Designing a minibinder against an SRPBCC domain protein

This site posed the problem of covering a nonpolar surface, rich in methionine, proline, alanine and glycine, while accommodating the charged side chains around it. The target was an SRPBCC domain-containing protein from Pseudomonadota, and the binder was a helical protein of 63 residues. All structures and effects on binding described here came from prediction, not from measurement.

Target sequence: MVATTSAAVQRNERTVVITRVFDAPRELVWKAWTDPRHVAQWWGPQGFTNPVCEMDVRPGGALRIVMRAPDGAEHPMRGVFREILEPERLVFIAVAEDENGSPLLEALTTVTFAEQGGKTKLNVHARAVGLAVVAERMLEGMQAGWTQSLERLEAHMAGA

Starting binder: VRYRDDRQRESVEAYRAFLAEEAGFDDEELLDAAFEELLEDAPGDYLNPYEIARIYAVLRAAR

The two are predicted to dock like this:
Amino acid sequence: MVATTSAAVQRNERTVVITRVFDAPRELVWKAWTDPRHVAQWWGPQGFTNPVCEMDVRPGGALRIVMRAPDGAEHPMRGVFREILEPERLVFIAVAEDENGSPLLEALTTVTFAEQGGKTKLNVHARAVGLAVVAERMLEGMQAGWTQSLERLEAHMAGA
Amino acid sequence: VRYRDDRQRESVEAYRAFLAEEAGFDDEELLDAAFEELLEDAPGDYLNPYEIARIYAVLRAAR
Repeated sequence: MVATTSAAVQRNERTVVITRVFDAPRELVWKAWTDPRHVAQWWGPQGFTNPVCEMDVRPGGALRIVMRAPDGAEHPMRGVFREILEPERLVFIAVAEDENGSPLLEALTTVTFAEQGGKTKLNVHARAVGLAVVAERMLEGMQAGWTQSLERLEAHMAGA
Repeated sequence: VRYRDDRQRESVEAYRAFLAEEAGFDDEELLDAAFEELLEDAPGDYLNPYEIARIYAVLRAAR
């Protein structure tokens, strides 16, 4: 019997995999993911802004983003870059925190950037584990959150 | 809609305002239904980013 390792079977884990083609060269999509001035423009669900976006893009470098919701609440995330293979692969681990800095959810995110006829085929693989009770509802929204964030990235790339 | 406290109410009202005014979801009955479902199990004083992302996705699909 093959025990499924799908995070969808475990209430406290979730894996989201999204593939999306961007009408831009790989180098530009890479820059949009690795320059905090770009990331601050597209990161997060619809309606969120990013008053803090700090990224030291190298193995072991720190990642810190604070998202601000339409209700004014701030949602910090802190992490570390694990792998940087420019312009094709970015891996980081991050912890979403509550307003007091307590951990809610930890995710390992792998982003790959493949050339596709002058465009970029982006794959986001995010595996998350809940660290607090509220994280169950966060895990349920991960697919929607990543989908909206990538739509914002597409708009960012097109409107630039 | 039945709120646990004033902080939850203020959070939901701010998100409803965003959805109606900025995102163009102005169907009051649909908004009421979406938030009633969410609030039945909401453990916190305000909604987290992923809960709002899910409501946005539900509203968009219903459009």

The binder's first helix lay against the target loops carrying Gln46 and Pro70, and its third helix met the target helix running through Arg137 and Gln148. Each round made replacements in the best design so far and was judged against it.

Round 1 tried Ala53→Ser/Ala57→Glu. Ala53 had rested on target Pro45 and Ala144, while Ala57 only grazed target Ala144 and Gln148. The pair was predicted to be tolerated, without gain, and was not kept. Serine preserved the packing and hydrogen-bonded to the backbone of target Gly141. Glutamate bonded to target Gln148 but approached the like charge of Glu151, so benefits and costs may have cancelled.

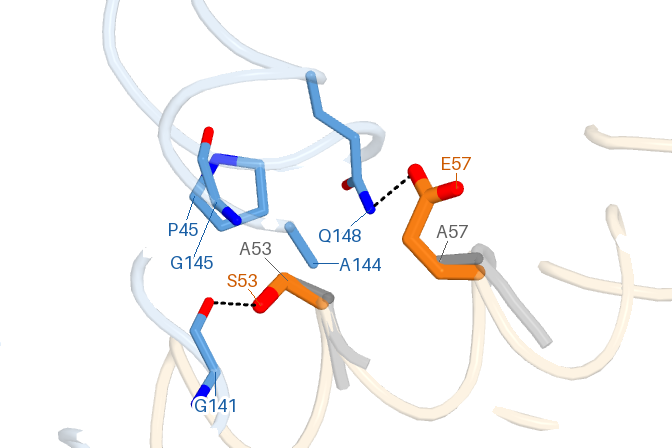
Ala53→Ser/Ala57→Glu near target Pro45, Gly141, Ala144 and Gln148, with old side chains gray, new ones orange and target residues blue. Each close-up shows one of several predicted models, with close polar atoms joined by dashes; the text follows the consensus of the predictions, so the two can differ.

Round 2 made the replacement Phe18→Leu, where the ring had covered target Gln46, Gly47 and Pro70. Predicted affinity fell sharply, and the variant could not be placed reliably on the target. A flat ring probably suited the exposed glycine backbone and the proline better than a smaller, branched group.

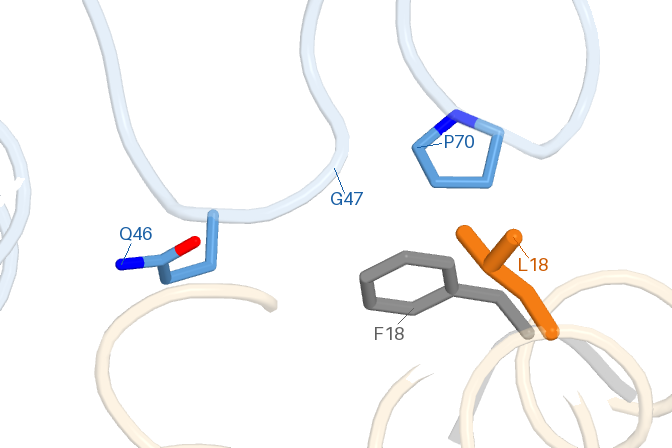
Phe18→Leu, laid onto the earlier design's pose, beside target Gln46, Gly47 and Pro70.

Round 3 combined Phe18→Trp/Ala53→Met, enlarging both that ring and the methyl group on target Pro45 and Ala144. This was predicted to be severely damaging. No dependable binding arrangement emerged, and either side chain might have been too bulky.

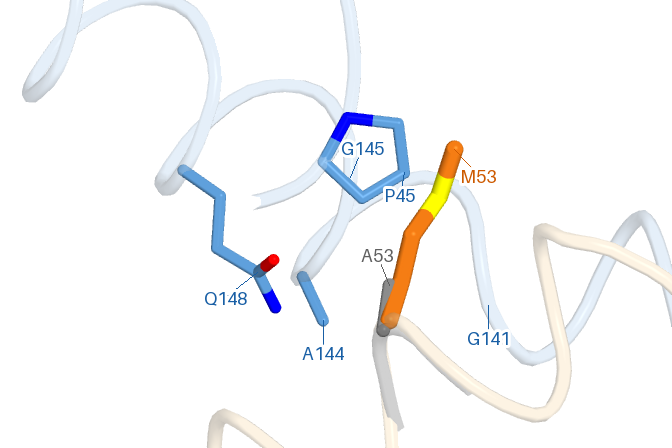
Ala53→Met beside target Pro45, Gly141, Ala144, Gly145 and Gln148.

In round 4, Arg54→Lys changed a residue lying near the like charge of target Arg137. Predicted affinity held level, and arginine stayed. Lysine touched target Gly141 and formed a salt bridge with Glu140, but an exposed ion pair may barely repay the cost of displacing water.

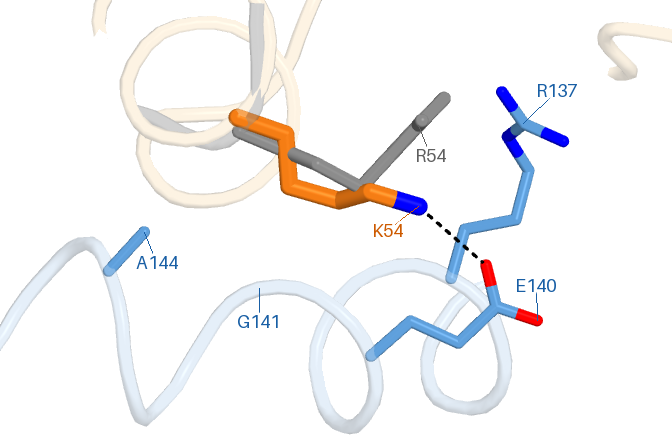
Arg54→Lys among target Arg137, Glu140, Gly141 and Ala144.

Round 5 introduced Phe18→Tyr/Leu47→Met/Arg60→Glu. Phe18 had covered its loop patch, Leu47 had brushed target His75, and Arg60 had paired with target Glu151. The set was computed to be neutral and was dropped. Tyrosine retained packing on target Gly47 and Pro70 and bonded to the Gly47 backbone, methionine made only glancing contact, and the salt bridge vanished. Keeping a ring of similar size seemed acceptable, although opposing effects could have been hidden.

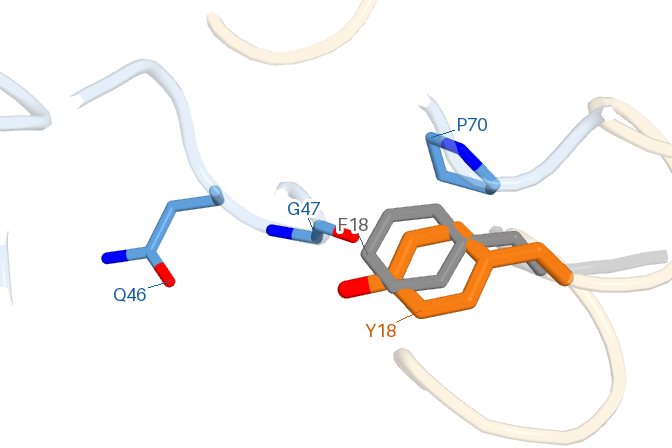
Phe18→Tyr beside target Gln46, Gly47 and Pro70.

Round 6 tested Ser11→Thr/Asp41→Glu. Ser11 had hydrogen-bonded to target Asp71, and Asp41 had scarcely reached target Arg137. The pair was predicted to impair binding. Threonine kept the bond and glutamate gained a salt bridge to Arg137, while binder Tyr46 lost contact with target Ala73. These contacts did not clearly explain the result.

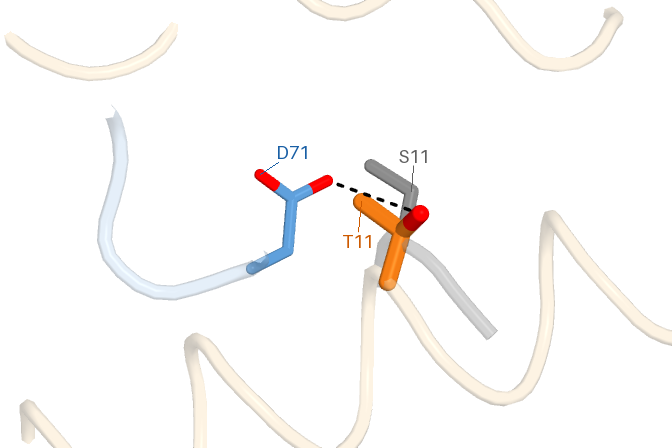
Ser11→Thr beside target Asp71.

Round 7 made Tyr50→Ile, at a ring lying across target Met138, Gly141 and Met142. The replacement was computed to be unfavorable, and the model settled on no trustworthy complex. Isoleucine, though hydrophobic, probably lacked the reach and flat face to cover this patch.

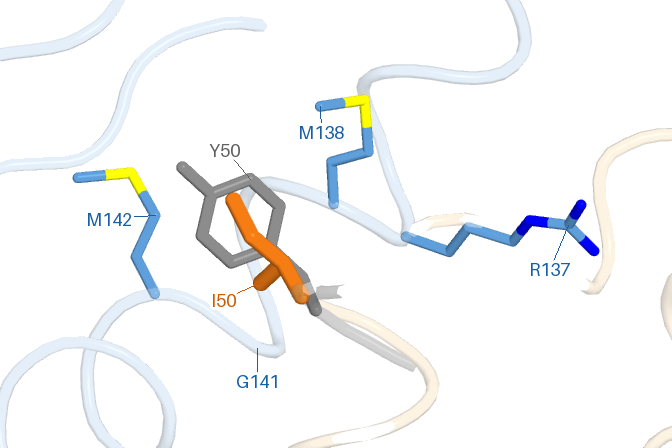
Tyr50→Ile near target Arg137, Met138, Gly141 and Met142.

In round 8, Asn48→Leu altered a loop residue touching target Met138. It was predicted to leave binding about the same and was not retained. Leucine also reached target Val134, but this added nonpolar contact apparently counted for little.

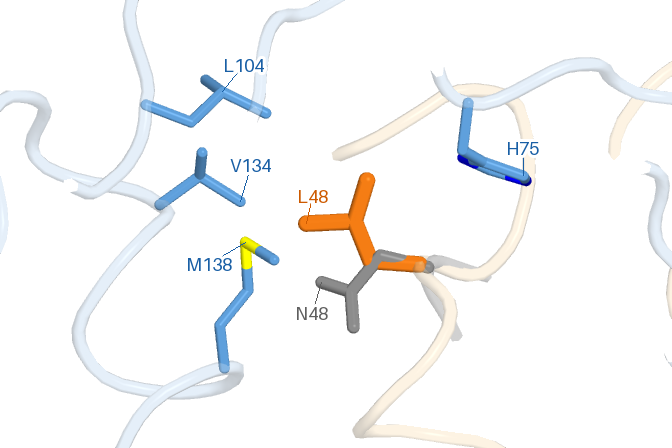
Asn48→Leu among target His75, Leu104, Val134 and Met138.

Round 9 tried Glu51→Asp/Tyr56→Ser. Glu51 had formed a salt bridge with target Arg137, and Tyr56 had lain against target Gln46 and Gln148. Predicted affinity fell, and the binder's placement became uncertain. Both side chains were shortened, so lost reach was a plausible cause, though neither could be singled out.

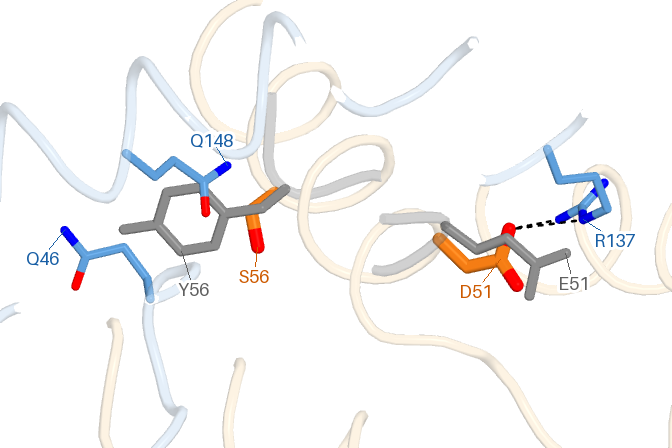
Glu51→Asp/Tyr56→Ser near target Gln46, Arg137 and Gln148.

Round 10 brought Ile52→Tyr/Arg54→Trp. Ile52 had hardly touched target Phe48, and Arg54 still sat near target Arg137. The pair was predicted to boost binding and gave the new best design so far. Tyrosine packed against target Phe48 and Ala69 and hydrogen-bonded to Asp71. Tryptophan lay against target Arg137 and Glu140, bonding to the latter. The rings probably filled unused space while a charge repulsion disappeared, but their separate contributions were unknown.

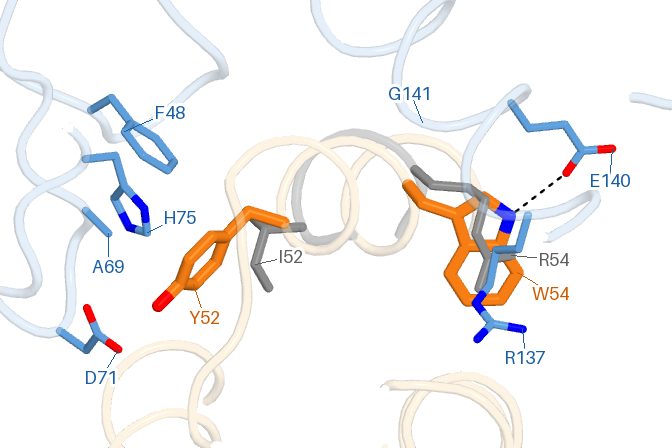
Ile52→Tyr/Arg54→Trp with target Phe48, Ala69, Asp71, Arg137 and Glu140.

Round 11 tested Ala53→Val, at the close contact with target Pro45 and Ala144. This was predicted to diminish binding greatly. Valine additionally touched target Gly145, but binder Leu38 and Tyr46 lost contacts elsewhere. Since serine had been accommodated, the likely explanation was a space too tight for a branched side chain, which shifted the binder.

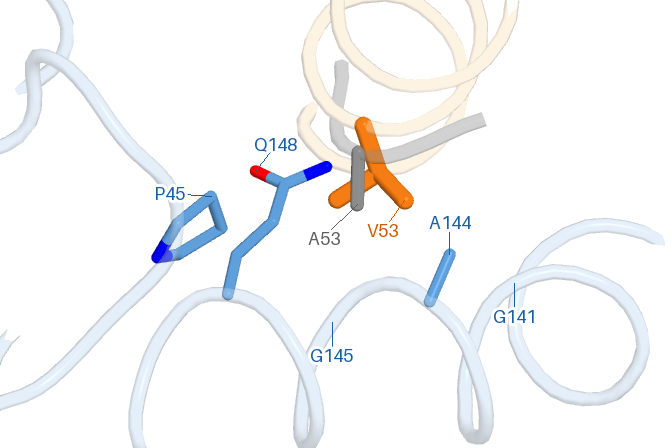
Ala53→Val beside target Pro45, Gly141, Ala144, Gly145 and Gln148.

Round 12 combined Glu10→Arg/Ala42→Arg/Tyr46→Pro. Glu10 had no lasting contact, Ala42 had skimmed target Arg137, and Tyr46 had touched target Ala73, His75 and Glu99. The set was predicted to be advantageous and was carried forward. Arg10 and Pro46 only brushed target Asp71, and Arg42 had no regular partner. Binder Tyr15 gained a hydrogen bond to the backbone of target Gln46, while binder Ser11 and Tyr52 lost theirs to Asp71. Direct contacts explained little. Proline may have stiffened the loop, or the added positive charge may have suited nearby target acids.

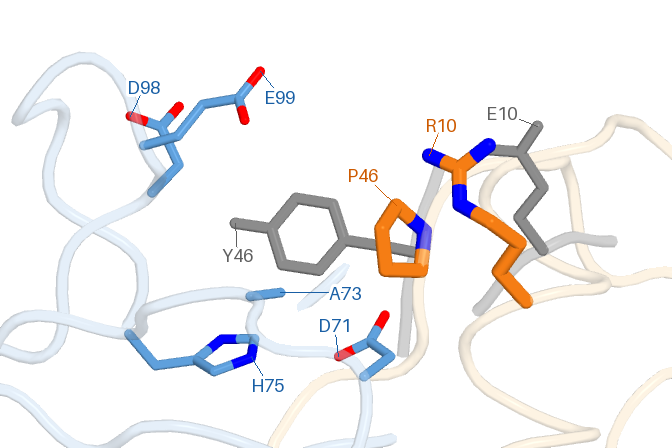
Tyr46→Pro/Glu10→Arg near target Asp71, Ala73, His75, Asp98 and Glu99.

Round 13 made Asn48→Arg, where asparagine now only grazed target His75, Val134 and Met138. Predicted affinity rose, and this became the best design so far. Arginine formed a salt bridge with target Glu99 and packed against Leu104 and Met138, while binder Tyr50 and Trp54 gained contacts with target Gly145 and Gly141, respectively. Its long stem and charged tip probably served both the nonpolar patch and the acid, whereas leucine, tried in an earlier design, could serve only the former.

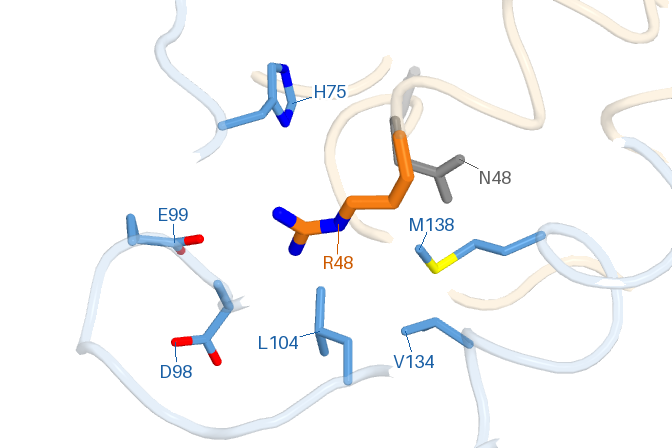
Asn48→Arg among target His75, Glu99, Leu104, Val134 and Met138.

Round 14 returned to Phe18→Leu, with the ring now resting on target Gln46 and Gly47. The replacement was predicted to impair binding. Leucine touched target Pro70 instead, and binder Tyr15 lost its bond to target Gln46. Contacts gained elsewhere apparently did not make up for uncovering this loop.

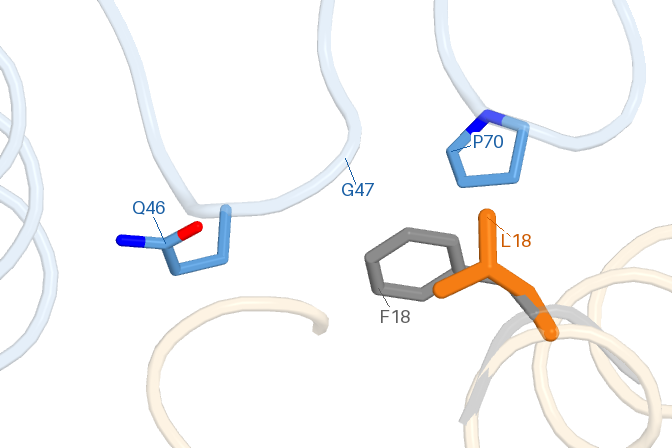
Phe18→Leu beside target Gln46, Gly47 and Pro70.

In round 15, Tyr3→Phe removed a hydroxyl from a residue with no consistent target contact. It was computed to be unfavorable. Phenylalanine had no such contact either, so the interface offered no explanation.

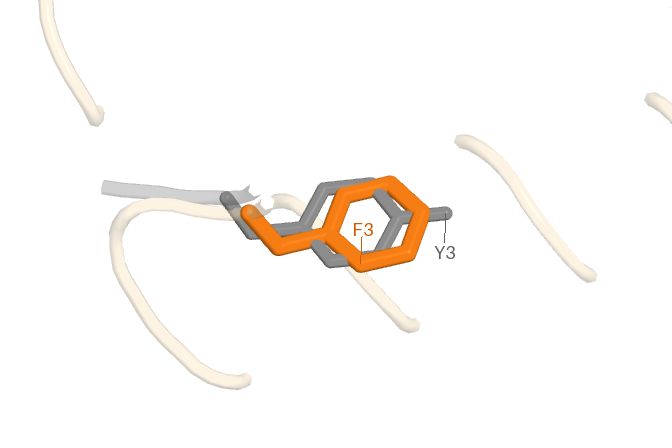
Tyr3→Phe, with no target residue close enough to be drawn.

Round 16 tried Ala20→Val/Arg48→Asn. Ala20 lay away from the interface, whereas Arg48 engaged target Glu99, Leu104 and Met138. Predicted affinity fell. Valine made no steady contact, asparagine kept only Met138, and binder Tyr50 and Trp54 lost packing. This largely reversed round 13, pointing to the missing arginine, although valine may have contributed.

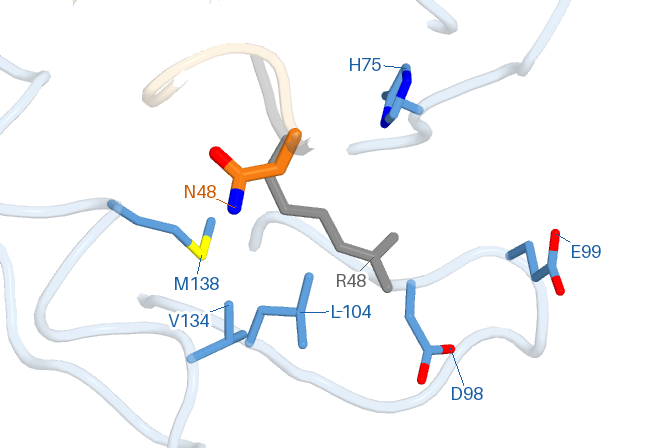
Arg48→Asn among target His75, Glu99, Leu104, Val134 and Met138.

Round 17 combined Phe18→Leu/Leu31→Ile/Phe35→Leu. Of these, only Phe18 had steadily touched the target, at Gln46 and Gly47. The set was predicted to be strongly damaging. Leu18 retained just Gly47, and binder Arg7 lost a salt bridge to target Glu99. The drop exceeded that for Phe18→Leu alone in round 14, suggesting that the other replacements disturbed the binder's own packing.

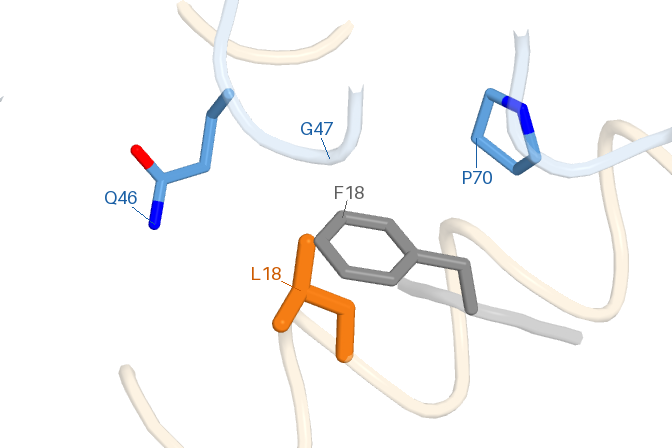
Phe18→Leu near target Gln46, Gly47 and Pro70.

Round 18 made Leu38→Asp. Leucine had packed against target Arg137 and hydrogen-bonded to it through the binder backbone. Predicted affinity dropped steeply. Despite its complementary charge, aspartate barely reached the arginine, and both interactions disappeared. Leucine probably helped hold this part of the second helix in position.

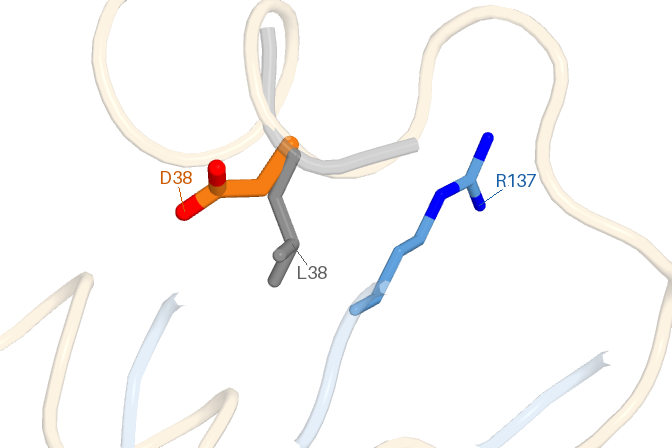
Leu38→Asp beside target Arg137.

Round 19 tested Ala20→Ile/Glu40→Arg. Ala20 had no stable contact, and Glu40 only skimmed target Arg137. The pair was predicted to be tolerated but brought no gain and was not kept. The new residues were similarly peripheral, which probably explained why even a charge reversal mattered little.

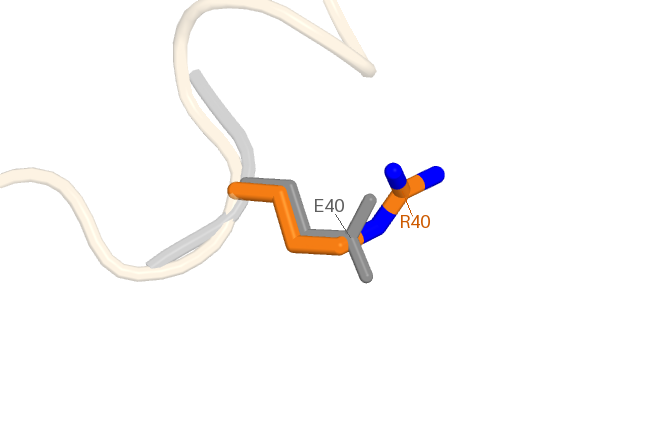
Glu40→Arg, with no target residue close enough to be drawn.

The overall best was the design from round 13, carrying Glu10→Arg/Ala42→Arg/Tyr46→Pro/Asn48→Arg/Ile52→Tyr/Arg54→Trp. It was predicted to improve binding greatly over the start, and its interface was modelled with confidence.

Final binder: VRYRDDRQRRSVEAYRAFLAEEAGFDDEELLDAAFEELLEDRPGDPLRPYEYAWIYAVLRAAR

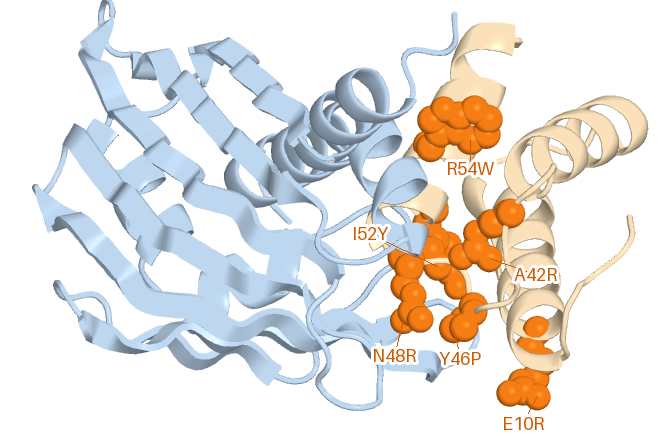
The whole final complex, with the target pale blue, the binder pale orange and the side chains that differ from the start as orange spheres.

The predictions favored flat rings over the target's glycine-containing surfaces: phenylalanine, or possibly tyrosine, at binder position 18 against target Gln46 and Gly47, and tyrosine at 50 across target Met138, Gly141 and Met142. Binder Tyr52 and Trp54, supported only as a pair, extended this cover to target Phe48, Ala69 and Gly141. Position 53 needed to stay small against target Pro45 and Ala144, position 48 favored arginine reaching target Glu99, and position 38 favored leucine beside target Arg137. Binder Pro46, Arg10 and Arg42 were favored as a group, and Pro49 stayed seated on target Pro45, Phe48, Met67 and His75 without being tested.

The predictions argued against swapping the rings at 18 and 50 for branched side chains, crowding position 53, shortening Glu51 and Tyr56 together, or putting an acid at 38. They also cautioned against assuming that residues away from the interface were free to change, or that an added salt bridge was enough. The favored design paired close-fitting nonpolar surfaces with a charge placed where its side chain could also pack.